The target is 8-oxo-dGTP diphosphatase from Bacteroidota.

Target sequence: MKTIKVVCGIIRNGDKIFIARRRKEKSLGGFWEFPGGKLEDGEDPKDALERELQEELSMEVVVEDYFMTNIHKYSTFTIELIAYHCNFISAAGSSTDHDKSEWIIPSKLSEFNLAPADISIALKFIEVSWGR

Starting nanobody, numbered sequentially along the chain: QVQLVESGGGLVQAGGSLRLSCAASGSIFEYAPTGWYRQAPGKQRELVATIAALGITDYADSVKGRFTISRDNAKNTVYLQMNSLKPEDTAVYYCRHVEDFFGDRYDYWGQGTQVTVSS

In silico complex, binder last:
């Protein structure tokens, strides 16, 4: 059983955060997620997250503080999902991996069918979302 | 390692029905899409039907309303129910499972099963 390290962003624009739904032809297709990508060996996590958001979403962010890591066991691999706070700067509006996106108030996260590994991150974020 | 094994092909009269099965040996990612493709002699391989992680299905226009794709996760098996078969449905049918996750793509194909629809 291999472990895959993935960085993801809790991307804030004002009082809203960004979530995206994966395209049906991708793994986890139809689930909503905090977008991000695979962390390669020796790669700085914040740089990786900036790169992945630009590549996947044409999105520019400032990656800020570490939020949490969720370790989730899927049937064929374990994901180490490492979440960072991000501040939104701009986007060109397209995605290679997603077919829909939303900016939502954090309390609305519970209304979305989140990928299994993202659920714990969402729950903790809701719990502490205004503890700044 | 994943191997896909198709079964259920054969010779059938026009208007008849067949059910194809695609069983995965080994562990497959249950949240990855699986589909059926077909290739008739002298033609390009074409998509027939897909089923995604949350059960979202798509069909080629030529089979819509006649074919139904379904999945049994407990058995690691995907089915293609083919009704109202026509001679133009004659082809080798291939099962495909694609795990496309964070830039790592794994594309698995079965060996194929022959479907022949006689007039």
């Amino acid at each position: 059983m291999k472990t895959i390290k993935v960085v993801c962003g809790i991307i804030r624009n004002g009082d809203k955060i960004f979530i995206a739904r994966r395209r049906k032809e991708k793994s986890l297709g139809g689930f909503w997620e905090f977008p991000g990508g695979k962390l390669e060996d020796g790669e700085d996590p914040k740089d990786a997250l900036e790169r992945e958001l630009q590549e996947e979403l044409s999105m520019e962010v400032v990656v800020e503080d570490y939020f949490m890591t969720n370790i989730h066991k899927y049937s064929t691999f374990t994901i180490e999902l490492i979440a960072y706070h991000c501040n939104f700067i701009s986007a060109a509006g397209s995605s290679t991996d997603h077919d829909k996106s939303e900016w939502i108030i954090p309390s609305k996260l519970s209304e979305f069918n989140l990928a299994p590994a993202d659920i714990s991150i969402a729950l903790k974020f809701i719990e502490v979302s205004w503890g700044r | 390692q994943v191997q896909l094994v198709e079964s259920g092909g054969g010779l059938v009269q026009a208007g008849g029905s067949l059910r194809l099965s695609c069983a995965a040996s080994g562990s497959i990612f249950e949240y990855a899409p699986t589909g059926w493709y077909r290739q008739a002699p002298g033609k390009q391989r074409e998509l027939v039907a897909t089923i995604a992680a949350l059960g979202i299905t798509d069909y080629a226009d030529s089979v819509k309303g006649r074919f139904t794709i379904s999945r049994d996760n407990a058995k690691n098996t995907v089915y293609l129910q083919m009704n109202s078969l026509k001679p133009e449905d004659t082809a080798v049918y291939y099962c495909r499972h694609v795990e496309d996750f964070f830039g790592d793509r794994y594309d698995y194909w079965g060996q194929g099963t022959q479907v022949t629809v006689s007039s």

All structures and binding effects here are computed predictions that experiments would still have to confirm.

The first design puts leucine in place of the binder's Phe29 and tyrosine in place of Phe102. Phe29, in CDR1, rests on the target's Ser27, Leu28, Tyr74 and Phe77, while Phe102, in CDR3, meets its Val6, Gly37, Lys38 and Ile79. The pair underperforms the starting nanobody in silico, so that sequence remains the incumbent. Tyr102 gains a hydrogen bond to the target's Glu33, but Leu29 finds no lasting contact. Leucine may be too small to replace the ring, though either change could be responsible.

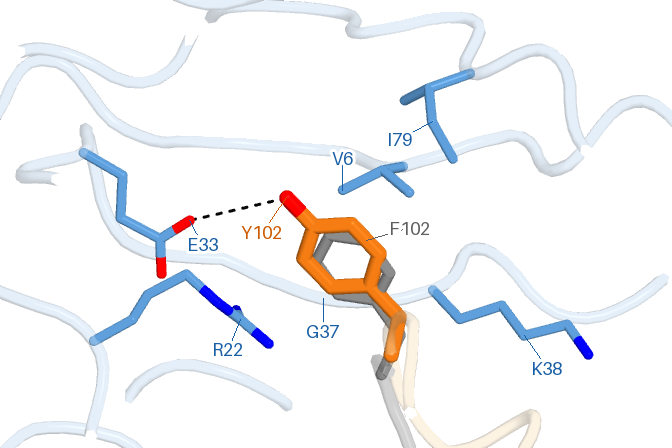
Tyrosine in place of Phe102 near the target's Val6, Glu33, Lys38 and Ile79, with the old side chain gray, the new one orange and target residues blue. Throughout, dashed lines are the polar contacts of just the one model drawn; the description keeps to bonds found in a majority of the models.

Next come alanine in place of Leu54, a CDR2 residue lying against the target's Gly30 and Phe31, and phenylalanine in place of Tyr106, a CDR3 residue that grazes its Lys2. This design outperforms the incumbent in silico, and both changes carry forward. Ala54 keeps the packing, and both it and the binder's Ala53 gain backbone hydrogen bonds to the target's Gly29. Phe106 has no stable contact. A smaller residue at 54 plausibly lets the backbones approach, although the changes are not tested separately.

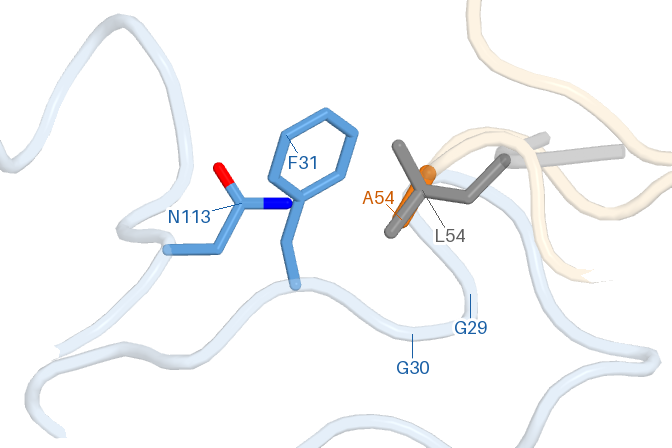
Alanine in place of Leu54, with the target's Gly29, Gly30 and Phe31.

Glycine then goes in place of both the binder's Ser27, which brushes the target's Thr76, and Ala54, which sits along its Gly29, Gly30 and Phe31. In silico, the result underperforms by a wide margin, with no reliable prediction of how it docks. The glycines may loosen the loops, or the methyl group at 54 may be missed.

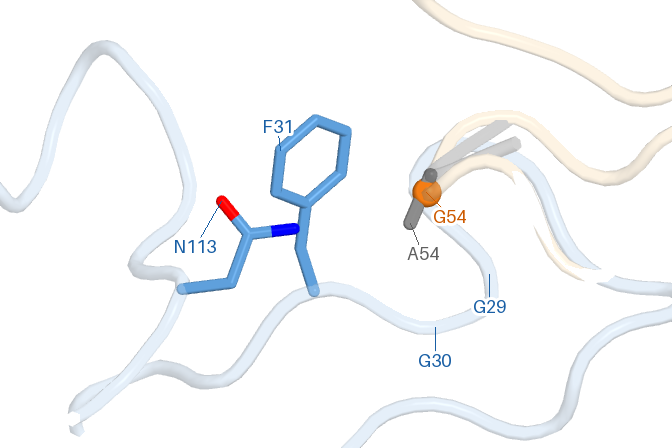
Glycine in place of Ala54, beside the target's Gly29, Gly30 and Phe31.

Serine in place of Phe29 removes the binder's ring from the target's Ser27, Leu28, Tyr74 and Phe77. This single change badly underperforms the incumbent in silico. Ser29 only skims the target's Ser75 and Thr76, and the salt bridge from the binder's Asp100 to the target's Lys26 disappears. A small polar residue probably leaves the largely hydrophobic patch uncovered.

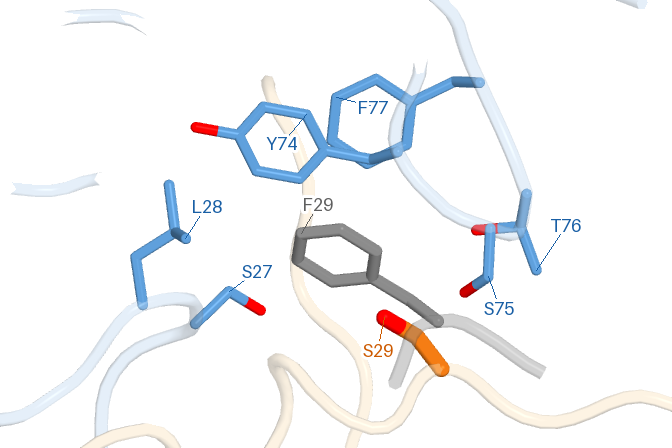
Serine in place of Phe29, with the target's Leu28, Tyr74, Ser75, Thr76 and Phe77.

Tyrosine in place of Phe102 returns, this time alone. In the incumbent, that binder residue touches the target's Ile4, Val6 and Lys38. The two designs come out about level in silico, and the incumbent stays. Tyr102 lies against the target's Val6, Gly37 and Lys38, apparently with room for its hydroxyl. That points to Leu29 as the likelier problem in the first design.

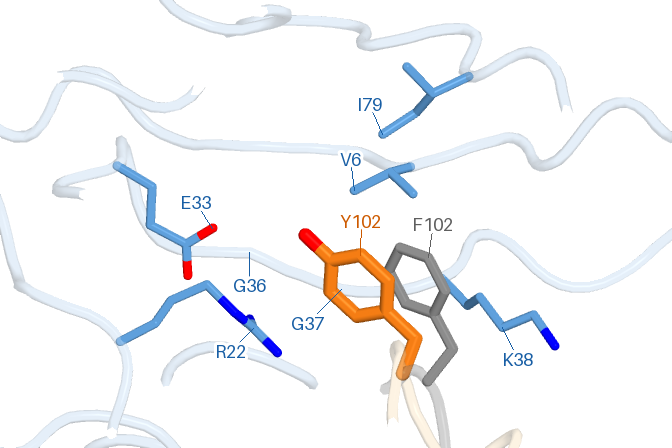
Tyrosine in place of Phe102, near the target's Val6, Gly37 and Lys38.

Another design has leucine in place of Glu30, which hydrogen-bonds to the target's Ser75, and tyrosine in place of Ala53, which nestles against its Leu28, Gly29 and Phe31. It heavily underperforms in silico and yields no trustworthy arrangement of the complex. Leucine's side chain cannot hydrogen-bond, and tyrosine may be too bulky where the backbones meet. Either could explain the loss.

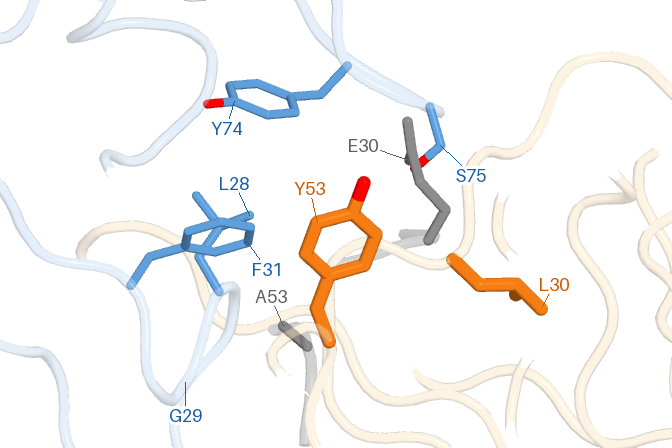
Tyrosine in place of Ala53 and leucine in place of Glu30, with the target's Leu28, Gly29, Phe31 and Ser75.

Isoleucine in place of Ala53, at that same close approach to the target's Gly29, comes with glutamine in place of the binder's Ile28, whose backbone bonds to the target's Ser75. Against the incumbent, this pair underperforms sharply in silico, and its placement is uncertain. Crowding by the branched side chain at 53 is plausible, but Gln28 may contribute too.

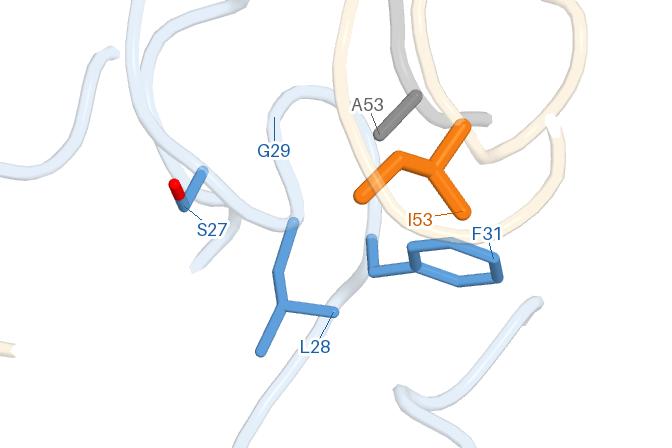
Isoleucine in place of Ala53, beside the target's Leu28, Gly29 and Phe31.

Now threonine goes in place of Ile28, next to the target's Ser75, and lysine in place of Asp100. This CDR3 aspartate forms a salt bridge with the target's Lys26 and hydrogen-bonds with its Ser27. The design underperforms severely in silico. Thr28 makes only glancing contact, while Lys100 loses the salt bridge and brings a positive charge close to the target's Lys26. Repulsion is a likely cause, though the charge reversal is not isolated.

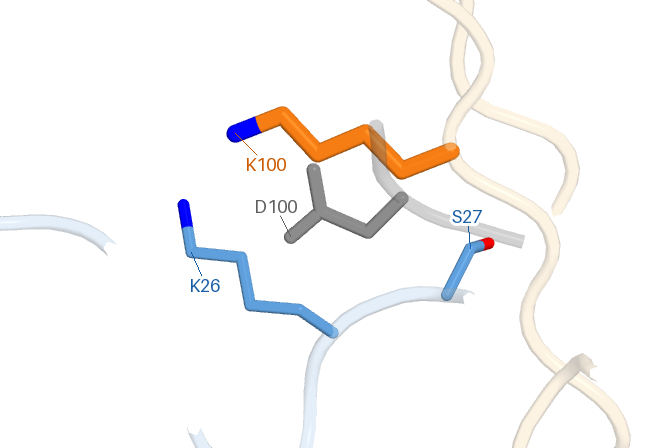
Lysine in place of Asp100, with the target's Lys26 and Ser27.

Glycine in place of Ala53 takes away the binder's methyl group beside the target's Leu28, Gly29 and Phe31. In silico this change outperforms the incumbent, and it is kept. Gly53 gives up the packing but retains the backbone hydrogen bond to the target's Gly29. The inference is that even a methyl is a tight fit here, or that glycine adopts the required backbone shape more easily.

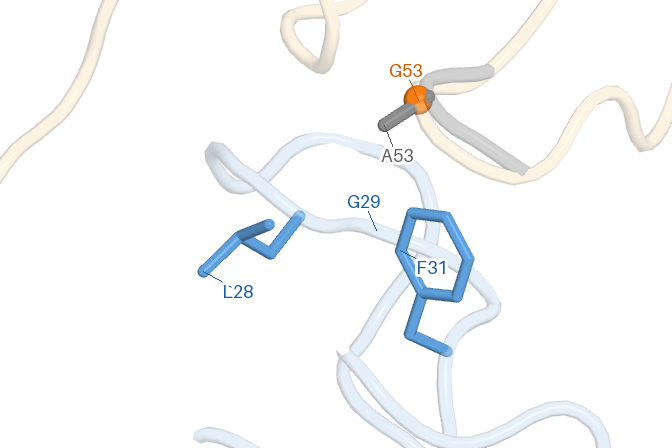
Glycine in place of Ala53, with the target's Leu28, Gly29 and Phe31.

The next design has methionine in place of Tyr31 and glutamate in place of Phe102. The binder's Tyr31 sits among the target's Leu28, Phe31, Tyr74 and Pro116, with a backbone bond to Leu28, and Phe102 touches the target's Ile4, Val6 and Lys38. Together the changes outperform in silico, making this the new incumbent. Met31 keeps the tyrosine's contacts, Glu102 rests on the target's Gly37 and Lys38, and the binder's Phe101 now reaches the target's Ile4. Flexible methionine may fit the hydrophobic pocket more comfortably, and an acid may suit the nearby lysine, although no salt bridge appears. The credit cannot be divided.

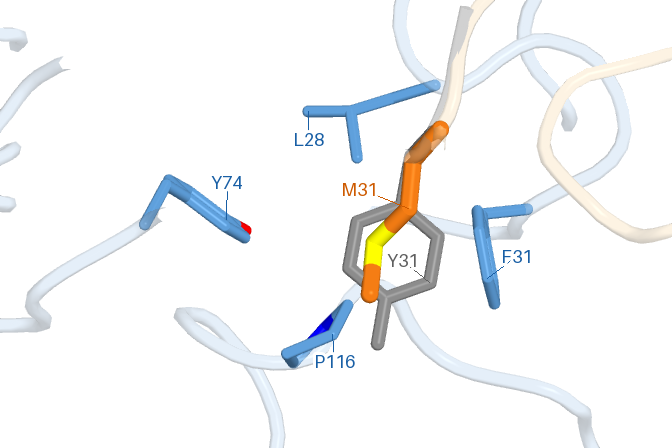
Methionine in place of Tyr31, among the target's Leu28, Phe31, Tyr74 and Pro116.

Lysine in place of Ala54, by the target's Gly29 to Phe31, is paired with arginine in place of Asp100, the partner of its Lys26. The combination greatly underperforms in silico, and no dependable docking emerges. Both changes add positive charge facing a lysine-rich target loop, and Lys54 also restores bulk near the backbone pairing, so either could be at fault.

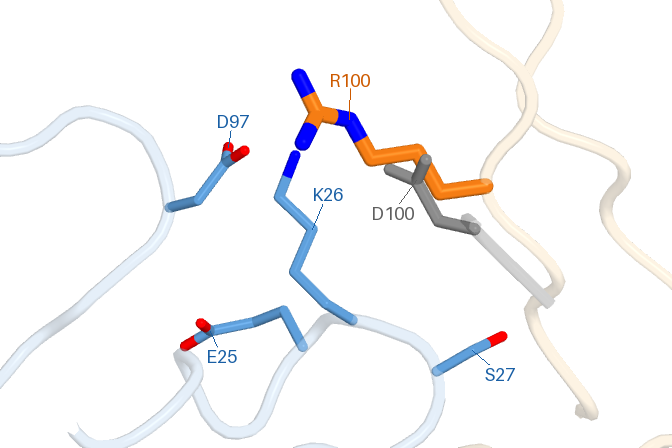
Arginine in place of Asp100 near the target's Lys26 and Ser27, with the variant laid onto the earlier design's pose.

Glutamine in place of Ile28 appears again, now with glycine in place of Ile56. The binder's Ile28 lightly touches the target's Ser75 and Thr76, and Ile56, in CDR2, leans on its Lys24. In silico, the design underperforms by a long way. Gln28 packs against the target's Ser75 and makes a backbone hydrogen bond to it, but Gly56 has no persistent contact. Lost packing or a floppier CDR2 could be the cost, though glutamine is not cleared either.

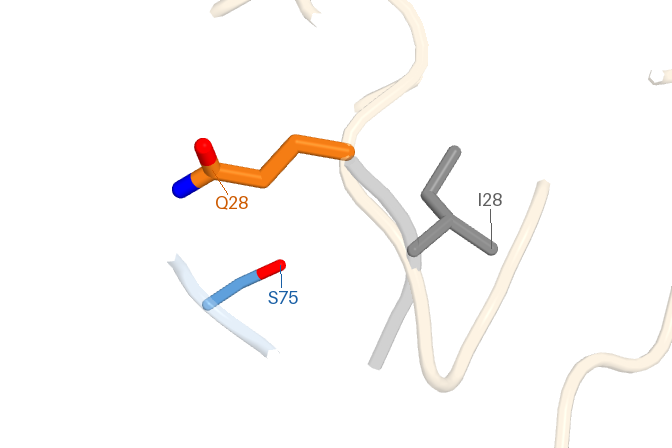
Glutamine in place of Ile28 beside the target's Ser75, with the old binder laid onto the new pose.

Then come leucine in place of Met31, in the pocket lined by the target's Leu28, Phe31, Tyr74 and Pro116, and glutamate in place of Asp100, opposite its Lys26 and Ser27. This design roughly matches the incumbent in silico and does not replace it. Leu31 keeps the pocket contacts except Pro116, and Glu100 preserves the salt bridge and hydrogen bonds. Keeping the chemical character at each site seems to be enough.

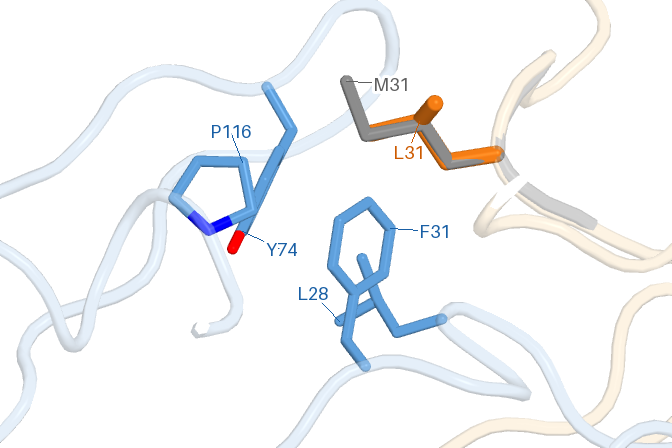
Leucine in place of Met31, with the target's Leu28, Phe31, Tyr74 and Pro116.

Serine in place of Gly53 adds a small polar side chain where the binder's backbone bonds to the target's Gly29. It underperforms markedly in silico. Yet Ser53 keeps that bond, adds hydrogen bonds to the backbone of the target's Leu28 and Gly29, and packs against them and Phe31. These contacts do not explain the drop, but crowding would fit glycine's advantage over alanine.

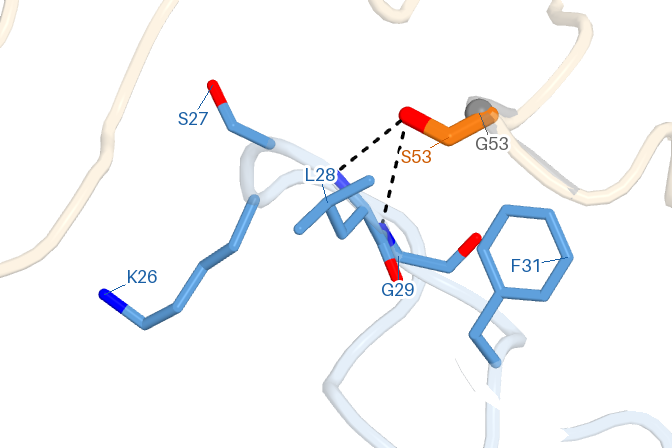
Serine in place of Gly53, next to the target's Leu28, Gly29 and Phe31.

Arginine in place of Pro33 alters a CDR1 residue that rests on the target's Glu25. The incumbent far outperforms this design in silico. Arg33 still touches the target's Glu25 but forms no salt bridge, and the binder's Ala32 loses contact with the target's Ser27. Proline's rigidity may hold CDR1 in shape, and the target's Lys24 and Lys26 may disfavor another positive charge.

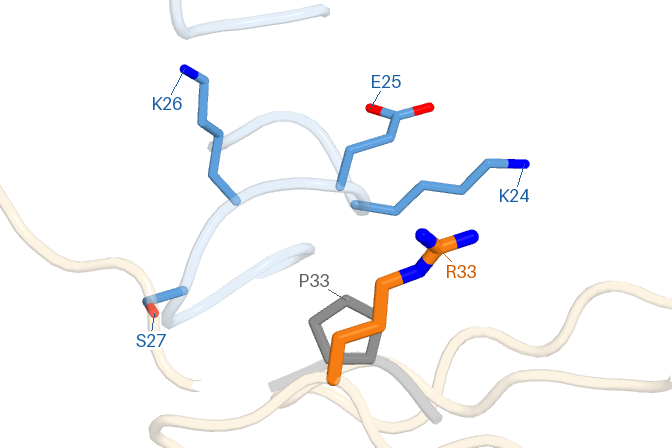
Arginine in place of Pro33, along the target's Lys24, Glu25, Lys26 and Ser27.

The same arginine in place of Pro33, beside the target's Glu25, is combined with asparagine in place of Asp100, which pairs with its Lys26. This design also underperforms steeply in silico, and the complex cannot be placed with confidence. Neutral asparagine cannot form the salt bridge, but since Arg33 is costly alone, the asparagine's share is unclear.

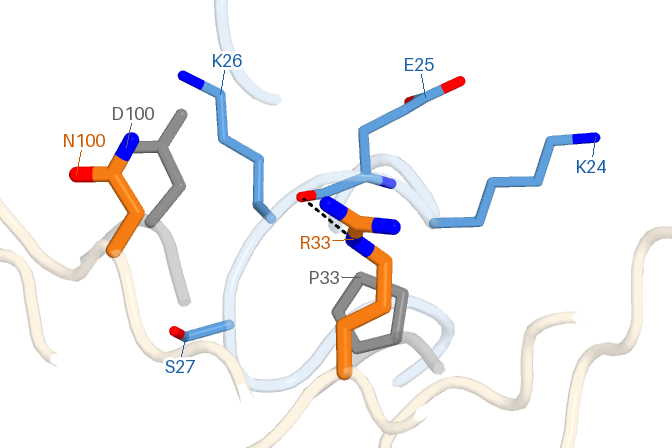
Asparagine in place of Asp100 and arginine in place of Pro33, with the target's Lys24 to Ser27.

Leucine in place of Phe29 now accompanies tyrosine in place of Phe101. Both binder rings touch the target's Ser27, Leu28 and Phe77, with Phe29 also reaching Tyr74 and Phe101 reaching Ile4. The pair underperforms the incumbent in silico. Tyr101 keeps its predecessor's contacts and adds the target's Val6 and Arg22, while Leu29 holds on to only Tyr74. As before, thinner packing at 29 is the likelier explanation.

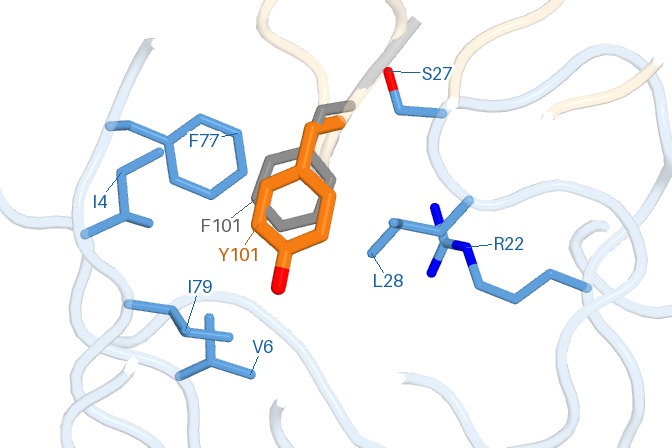
Tyrosine in place of Phe101, with the target's Ile4, Val6, Arg22, Leu28 and Phe77.

Tyrosine in place of Phe29 adds a hydroxyl to the binder's ring against the target's Ser27, Leu28, Tyr74 and Phe77. In silico it underperforms by a large margin. Tyr29 touches the same residues, so the contacts offer no explanation. Perhaps the site has little room for the hydroxyl, or no good partner for it.

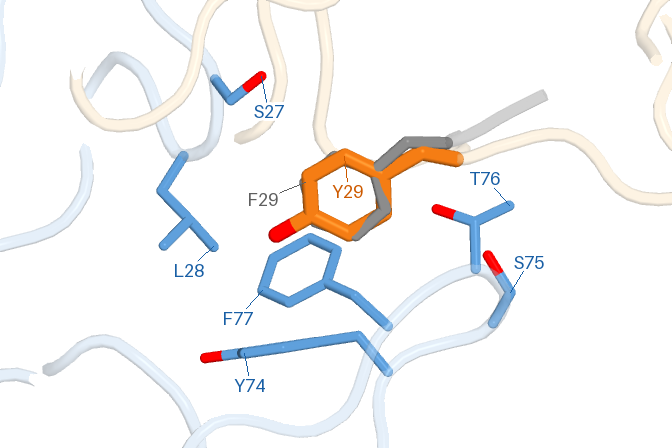
Tyrosine in place of Phe29, among the target's Ser27, Leu28, Tyr74 and Phe77.

The best design overall is the remaining incumbent, which carries Met31, Gly53, Ala54, Glu102 and Phe106. It far outperforms the starting nanobody in silico, and its interface is predicted with confidence.

Final sequence: QVQLVESGGGLVQAGGSLRLSCAASGSIFEMAPTGWYRQAPGKQRELVATIAGAGITDYADSVKGRFTISRDNAKNTVYLQMNSLKPEDTAVYYCRHVEDFEGDRFDYWGQGTQVTVSS

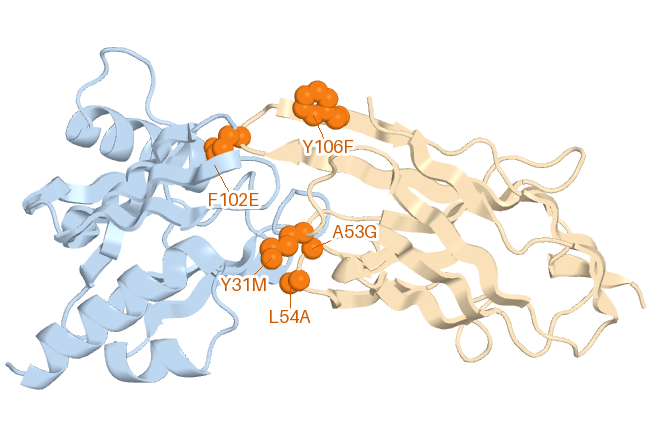
The whole final complex, with the target pale blue, the binder pale orange and side chains that differ from the start as orange spheres.

The predictions favor a binder that follows the target's loop from Lys24 to Phe31 closely and covers the hydrophobic surface around Leu28, Tyr74 and Phe77. On the binder, that means phenylalanine at 29, preferred over leucine, serine and tyrosine, with Phe101 alongside and a hydrophobic residue such as methionine or leucine at 31. Where CDR2 pairs with the target's Gly29, small residues do best: glycine at 53 and, on less direct evidence, alanine at 54.

Acidic side chains appear to suit the target's lysines, with aspartate or glutamate at binder position 100 facing Lys26 and the binder's Asp58 facing Lys24. Position 102 is more permissive, accepting an aromatic ring or glutamate. The binder's Pro33 looks worth keeping, as do, more tentatively, Glu30 and Ile56. The predictions argue against added positive charge along the lysine-rich loop, bulk at 53 and polar groups at 29, even when a change brings new hydrogen bonds.